Fitting a nanobody to a GntR family regulator

The site on this target, a GntR family transcriptional regulator from Floricoccus, mixes two kinds of chemistry. Its largely helical surface carries oily side chains right beside charged ones, so a binder has to cover the first kind without stripping the second of water and leaving them unpaired.

The target sequence, which may be one domain of the protein: MEFTKNSPIYQQIMEYIKHDIVAGKLEKDEKIPSVRELAVELSVNPNTVQHALSELERENILKSKRGLGRFVTDDEGIIKNMKKEEVKDLVENFTKTIKSLGFDLEETTSLVEEYFKGE

The starting binder, a nanobody: EVQLVESGGGLVQTGDSLRLSCAASGSTLSFLEMAWFRQAPGKQRELVARVDRYLSTDYADFAKVRFTISRDTAKQTVYLQMSSLRPEDTAVYYCAVALFTKAYWGQGTQVTVSS

Predicted starting complex, target first:
């Protein structure tokens, strides 16, 4: 398997974890594996994992509980905003492309509905 | 540790269909990619299809029409639906998964297509 890497590794780890929170693999208030455990699982330097987790904590996506480790936020508002950000670029690019092809809103909505139902 | 359990292989006739399954376990995080590869006798292992965590798919040319890859993220399971099988599809089929930059491989399941 090949992976394109255009950003710092710690940012890629942050995005990986954010996606799992948005997708529900990591639930609100769930304990995150330790720096050491994640470094082994992801095959990355522990200092890079520590950097990524500290940044997620600074963004209030993770929270520390003294002596217990780091946990996913239980703030549903933060998680809702993360969902919006996850798809923002996708929706913006889709909209620009389909408008450039001459589709209006009604045509676009009908097309999306057709594909959504066809799966 | 990540473990992969493959199933669904076997002996079939030309024109038959098979569905391969691979269940992955042992990770607290989702897999970035899940894929099927195959290796025929005397040949190099080659990609059949891959699917990422956004359900975007990529197929080898020989698979584009006859095979469909899908995944169940909740079960961490990847499937390969193979239709209109031909003798040249005879191979050991391997499941592979990527967790961040690290890849894990299954033991393989034999698919044999007779005339």
């Amino acid at each position: 398997m090949e992976f394109t890497k255009n950003s710092p590794i710690y940012q890629q780890i942050m995005e990986y974890i954010k996606h799992d929170i948005v997708a529900g693999k990591l639930e609100k208030d769930e304990k995150i594996p330790s720096v050491r455990e994640l470094a082994v699982e992801l095959s990355v330097n522990p200092n890079t994992v520590q950097h990524a987790l500290s940044e997620l904590e600074r963004e209030n996506i993770l929270k520390s509980k003294r002596g217990l480790g780091r946990f996913v936020t239980d703030d549903e508002g933060i998680i809702k905003n993360m969902k919006k950000e996850e798809v923002k670029d996708l929706v913006e690019n889709f909209t620009k492309t389909i408008k450039s092809l001459g589709f209006d809103l009604e045509e676009t909505t009908s097309l999306v509905e057709e594909y959504f139902k066809g799966e | 540790e990540v473990q992969l359990v493959e199933s669904g292989g076997g002996l079939v006739q030309t024109g038959d269909s098979l569905r391969l399954s691979c269940a992955a376990s042992g990770s607290t995080l989702s897999f970035l990619e899940m894929a099927w590869f195959r290796q025929a006798p005397g040949k190099q292992r080659e990609l059949v299809a891959r699917v990422d965590r956004y359900l975007s798919t990529d197929y080898a040319d020989f698979a584009k029409v006859r095979f469909t890859i899908s995944r169940d993220t909740a079960k961490q399971t990847v499937y390969l639906q193979m239709s209109s099988l031909r003798p040249e599809d005879t191979a050991v089929y391997y499941c592979a998964v990527a967790l961040f930059t690290k890849a894990y491989w299954g033991q393989g399941t034999q698919v044999t297509v007779s005339s």

Residues are numbered sequentially along each chain, with no antibody numbering scheme. Every structure and outcome here is computed rather than measured.

At the start, the binder's CDR1 loop lies against the target's Y16, D20, L26 and L42, CDR2 sits by the target's H19, and CDR3 reaches a patch around the target's I9, I13 and V44. All edits are to the binder, and each mutant is made from the best design so far and compared with it.

Would L29D, in CDR1, be expected to mature affinity? Result: No, predicted affinity erodes. The binder's L29 rests on the target's Y16, L26 and L42, and with aspartate the model finds no convincing way to dock. Burying a negative charge among oily groups, near the target's acidic D20 and E41, is probably costly. L29 stays.

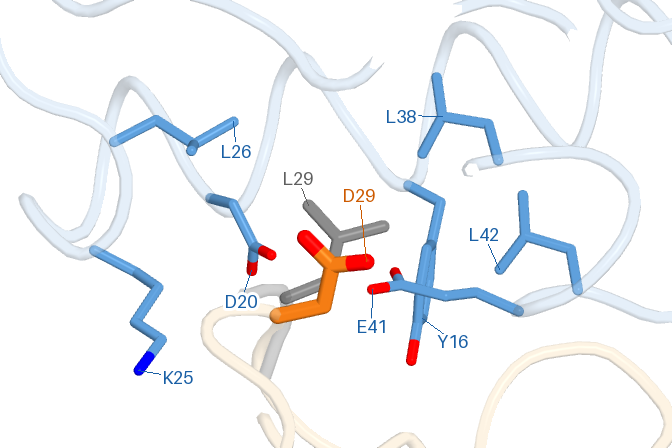
L29D, laid onto the earlier design's pose near the target's Y16, L26 and L42, with the old side chain in gray, the new one in orange and target residues in blue. These views use one predicted model apiece and draw its polar contacts as dashes; the description keeps to bonds found in a majority of the models.

Does F31Y, also in CDR1, improve recognition of the target? Result: No, predicted recognition is about the same. Either ring only grazes the target's Y16, so the added hydroxyl seems to have little to act on. The edit is not kept.

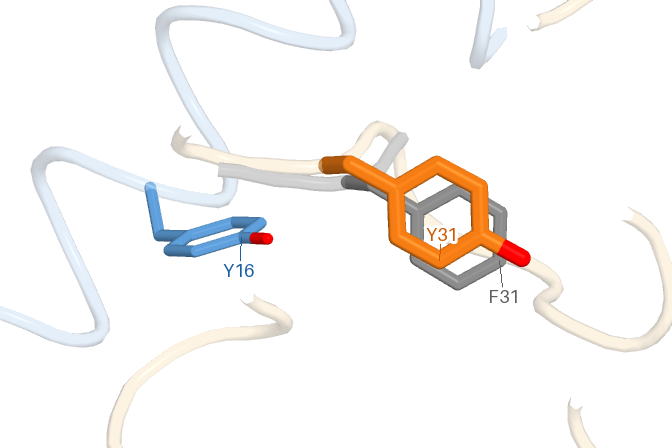
F31Y beside the target's Y16.

What does F100Q, in CDR3, do to the interaction? Result: It loosens the modelled interaction. The binder's F100 nestles among the target's I9, Q12, I13, Y16, L42 and V44, while the glutamine mutant has no reliable placement. A flexible polar amide is likely a poor substitute for a ring in this mostly oily hollow, and F100 remains.

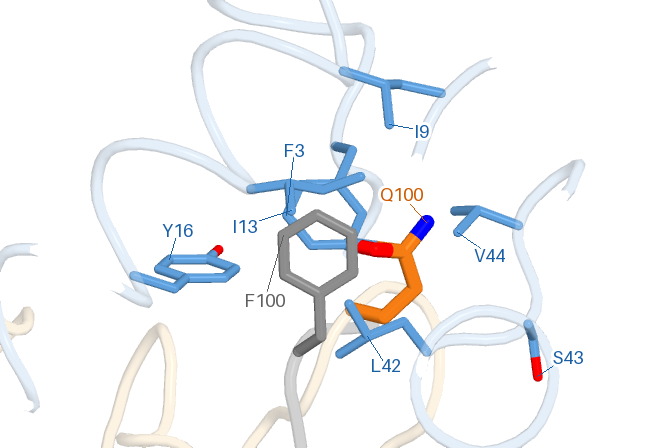
F100Q with the target's I9, I13, Y16, L42 and V44.

Is it true that L29F, Y54S and T101N, one edit in each loop, would impair recognition? Result: Not true; predicted recognition improves, and all three are carried forward. F29 keeps leucine's contacts and adds the target's I17, D20, L38 and E41. N101 forms a backbone-to-backbone hydrogen bond with the target's L42 and leans on S43, residues that threonine only brushed. S54 gives up tyrosine's contacts with the target's H19 and E86.

Elsewhere, the binder's S27 gains a backbone hydrogen bond to the target's K25, while the binder's L32 and F100 lose theirs to Y16. This mutant alone cannot show which edit is responsible for the improvement.

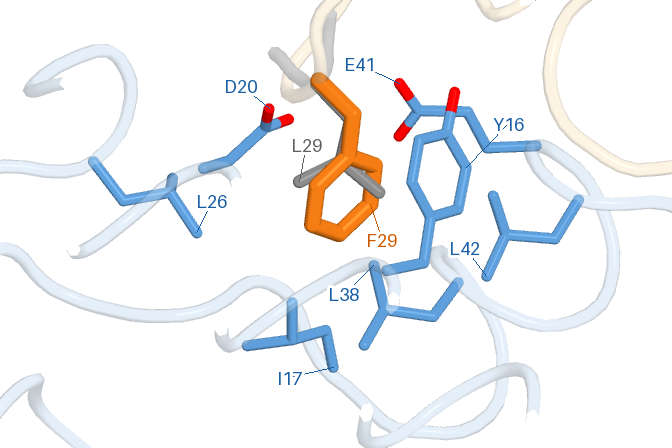
L29F among the target's Y16, I17, L26, L38 and L42.

Do F29L and S30T in CDR1, with R53G in CDR2, strengthen or weaken binding? Result: They are predicted to weaken it, and are dropped. The binder docks differently, with positions 29 and 30 no longer holding the target and G53 just skimming the target's L90. Gone are F29's packing, S30's hydrogen bonds to the target's Y16 and D20, and R53's bonds to the target's H19 and D20. Any of these losses could matter.

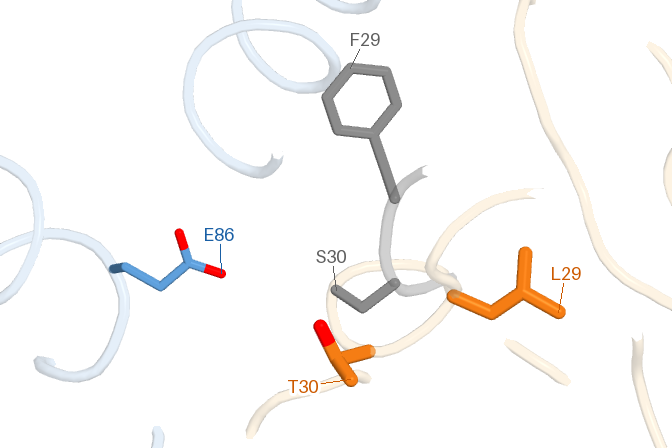
F29L and S30T near the target's E86, with the earlier binder laid onto the mutant's pose.

Does F29L on its own help, hurt or make no difference? Result: It hurts predicted binding. With leucine restored, the binder has no dependable pose. This isolates a contribution from F29 in the present design, probably because its broad ring reaches the target's I17 and L38 where leucine falls short. F29 stays.

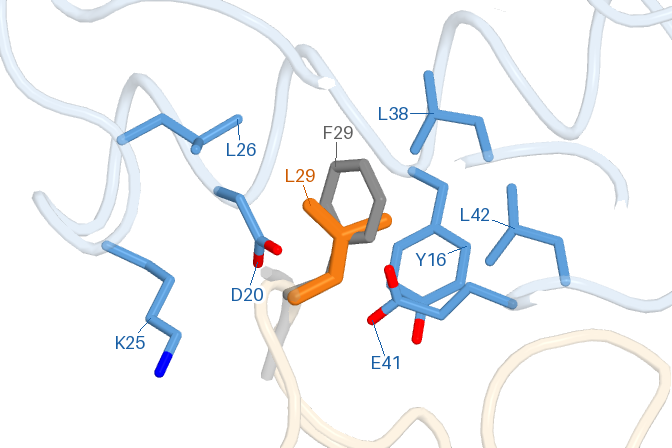
F29L with the target's Y16, L26, L38 and L42.

Would S30I count as an affinity-maturing edit? Result: No, predicted affinity falls. The binder's S30 bonds to the target's Y16 and D20 through its backbone, and to D20 through its hydroxyl too. The isoleucine mutant does not settle on the target, perhaps because a side chain that branches so close to the backbone crowds those bonds. It is set aside.

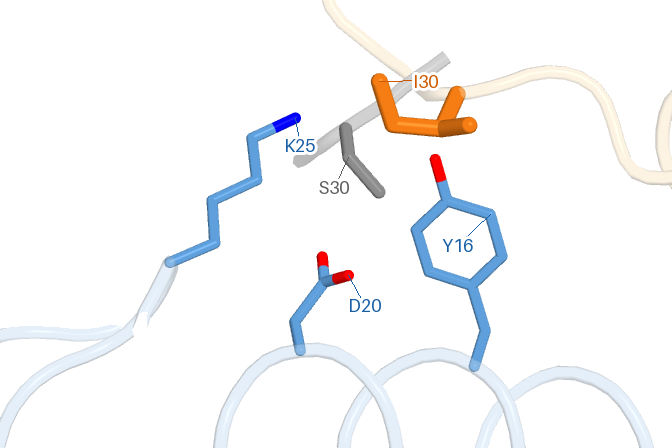
S30I near the target's Y16, D20 and K25.

Does S30Y give better recognition? Result: Yes, predicted recognition improves, making this the best design so far. Y30 preserves the backbone bonds and trades serine's side-chain bond for packing against the target's D20, A23 and K25. The binder's E33 also picks up the target's M1. The flat ring plausibly covers surface that serine is too small to reach.

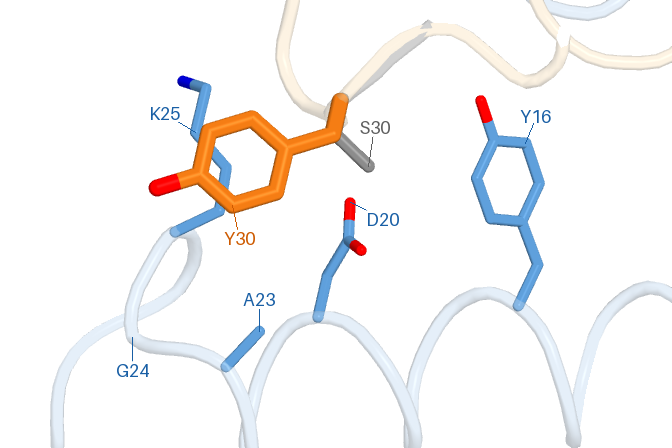
S30Y with the target's Y16, D20, A23 and K25.

How do Y30M, L99K and F100I together affect the interaction? Result: They loosen the modelled interaction greatly, and none is kept. M30 holds the same contacts as tyrosine, and K99, in CDR3, adds a salt bridge to the target's E41. But I100 loses the target's I9, L42 and V44, and the backbone bonds made by the binder's S27 and N101 disappear. An underfilled hollow at position 100 is a reasonable suspect, though the edits are not separated.

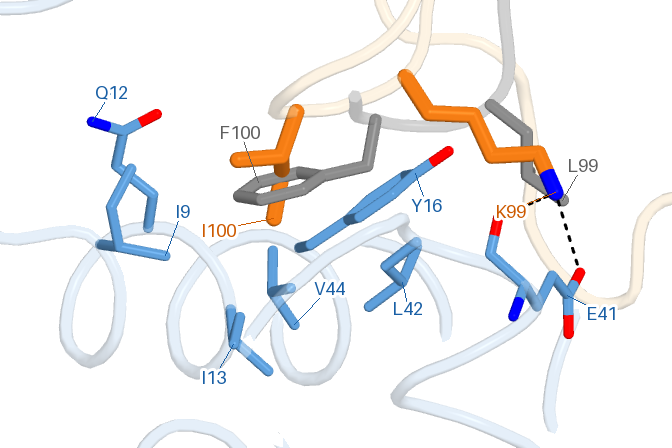
F100I and L99K with the target's I9, I13, Y16, E41, L42 and V44.

Is it true that S27I, L32G and F100I would impair recognition? Result: True, predicted recognition suffers badly, and the mutant is discarded. No credible complex emerges. Beforehand, S27 bonds to the target's K25, L32 rests on the target's Y16, and F100 fills its hollow. Shrinking two packing side chains could explain the drop, but S27I may contribute as well.

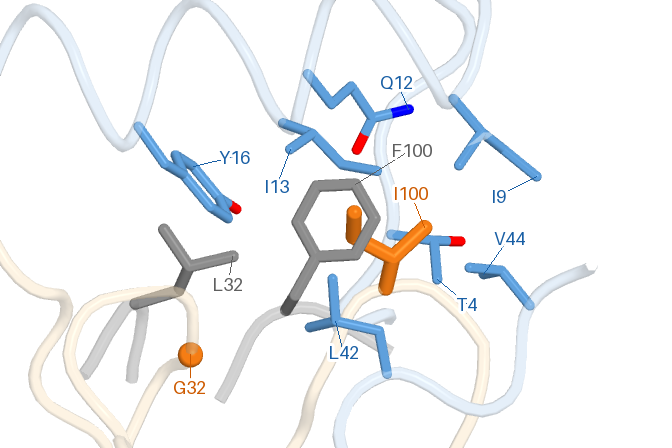
F100I and L32G near the target's I9, I13, Y16 and L42.

Does Y30W strengthen or weaken binding? Result: It is predicted to weaken it. W30 keeps the backbone bonds and still lies on the target's A23 and K25, but no longer packs against D20. The bulkier double ring may fit this surface less closely than tyrosine, which stays.

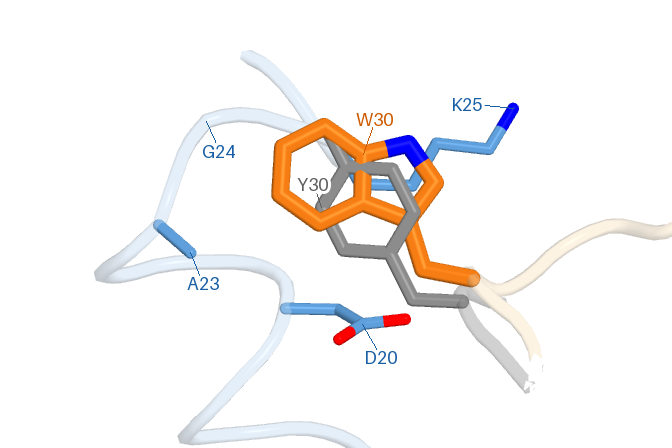
Y30W with the target's D20, A23 and K25.

Is R53L helpful, harmful or neutral? Result: It is very harmful to predicted binding. The binder's R53 lies along the target's Y16 and H19, hydrogen-bonds to H19 and forms a salt bridge with D20. Leucine can make neither polar interaction, which likely explains why the mutant cannot be placed with any certainty. R53 is retained.

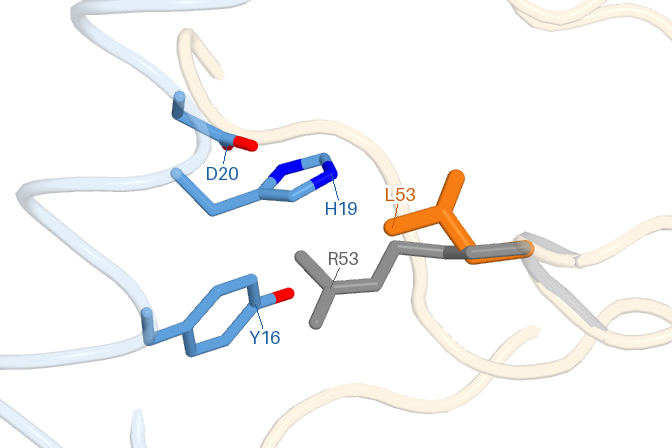
R53L, laid onto the earlier design's pose, with the target's Y16, H19 and D20.

Would F29M mature affinity? Result: No, predicted affinity erodes sharply. M29 touches the target's Y16, E41 and L42 but loses I17, D20, L26 and L38. The binder shifts, picking up contacts with the target's F3 and I9 while its S27 and T28 let go. Like leucine, methionine is oily, so the preference for F29 seems to depend on the ring's size and shape. F29 remains.

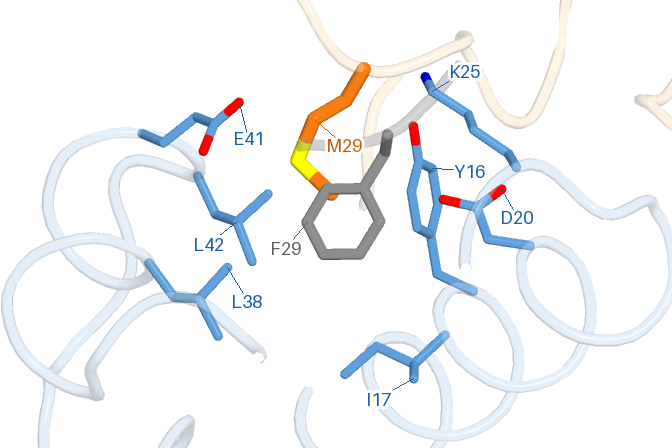
F29M among the target's Y16, I17, L38, E41 and L42.

Does A103R, in CDR3, improve recognition? Result: Yes, predicted recognition improves, and the edit is kept. Neither alanine nor arginine makes lasting contact with the target, and the binder's E33 and A98 actually lose touch with the target's M1. The contacts do not explain this gain.

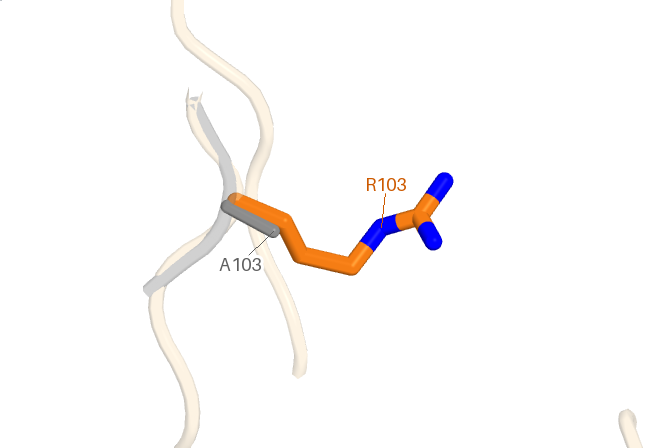
A103R, with no target residue close enough to be drawn.

What does F31P do to the interaction? Result: It tightens the modelled interaction and is carried forward. Proline only grazes the target's Y16, as phenylalanine and tyrosine do, but over in CDR3 the binder's K102 gains packing on the target's E41 and L42. Proline restricts the backbone and may steady CDR1, an indirect effect that the contacts cannot confirm.

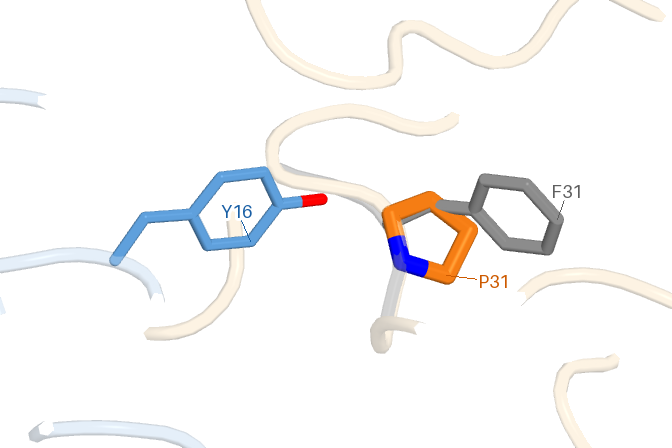
F31P beside the target's Y16.

Is it true that F29M, with N101S and Y104L in CDR3, would impair recognition? Result: True, predicted recognition is far worse, and no trustworthy pose is found. The edits remove F29's ring, N101's side chain against the target's S43, and Y104's hydrogen bond to the backbone of the target's E41. F29M is already damaging alone, so the cost of the other two is unclear. None is kept.

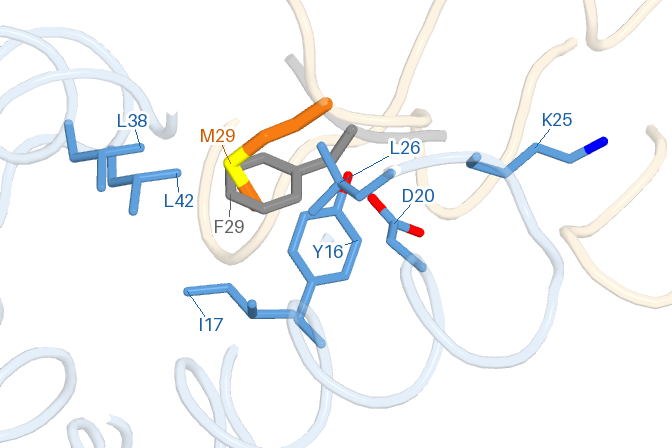
F29M with the target's Y16, I17, L26, L38 and L42.

The best design overall carries L29F, S30Y, F31P, Y54S, T101N and A103R. Its interface is confidently modelled, and its predicted binding is far better than that of the starting nanobody.

The final sequence: EVQLVESGGGLVQTGDSLRLSCAASGSTFYPLEMAWFRQAPGKQRELVARVDRSLSTDYADFAKVRFTISRDTAKQTVYLQMSSLRPEDTAVYYCAVALFNKRYWGQGTQVTVSS

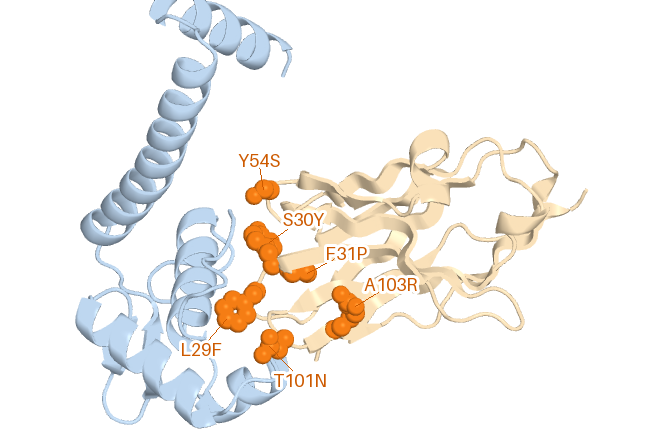
The whole final complex, with the target in pale blue, the binder in pale orange and side chains that differ from the start as orange spheres.

For this target, the predictions favor aromatic rings on both sides of the target's Y16. Phenylalanine at binder position 29 reaches the target's I17, L26, L38 and L42, and phenylalanine at 100 fills the hollow by the target's I9, I13 and V44. At the polar edge, they favor tyrosine at 30, lying over the target's D20, A23 and K25, and arginine at 53 to pair with the target's H19 and D20.

The favored design also uses binder residues 101, 102 and 104 to hydrogen-bond with the target's backbone from V40 to S43, though none is tested alone. Proline at 31 and arginine at 103 help in the models despite little or no direct contact. The predictions argue against aspartate, leucine or methionine at 29, isoleucine or tryptophan at 30, glutamine at 100, and replacing the charge at 53 with an oily side chain.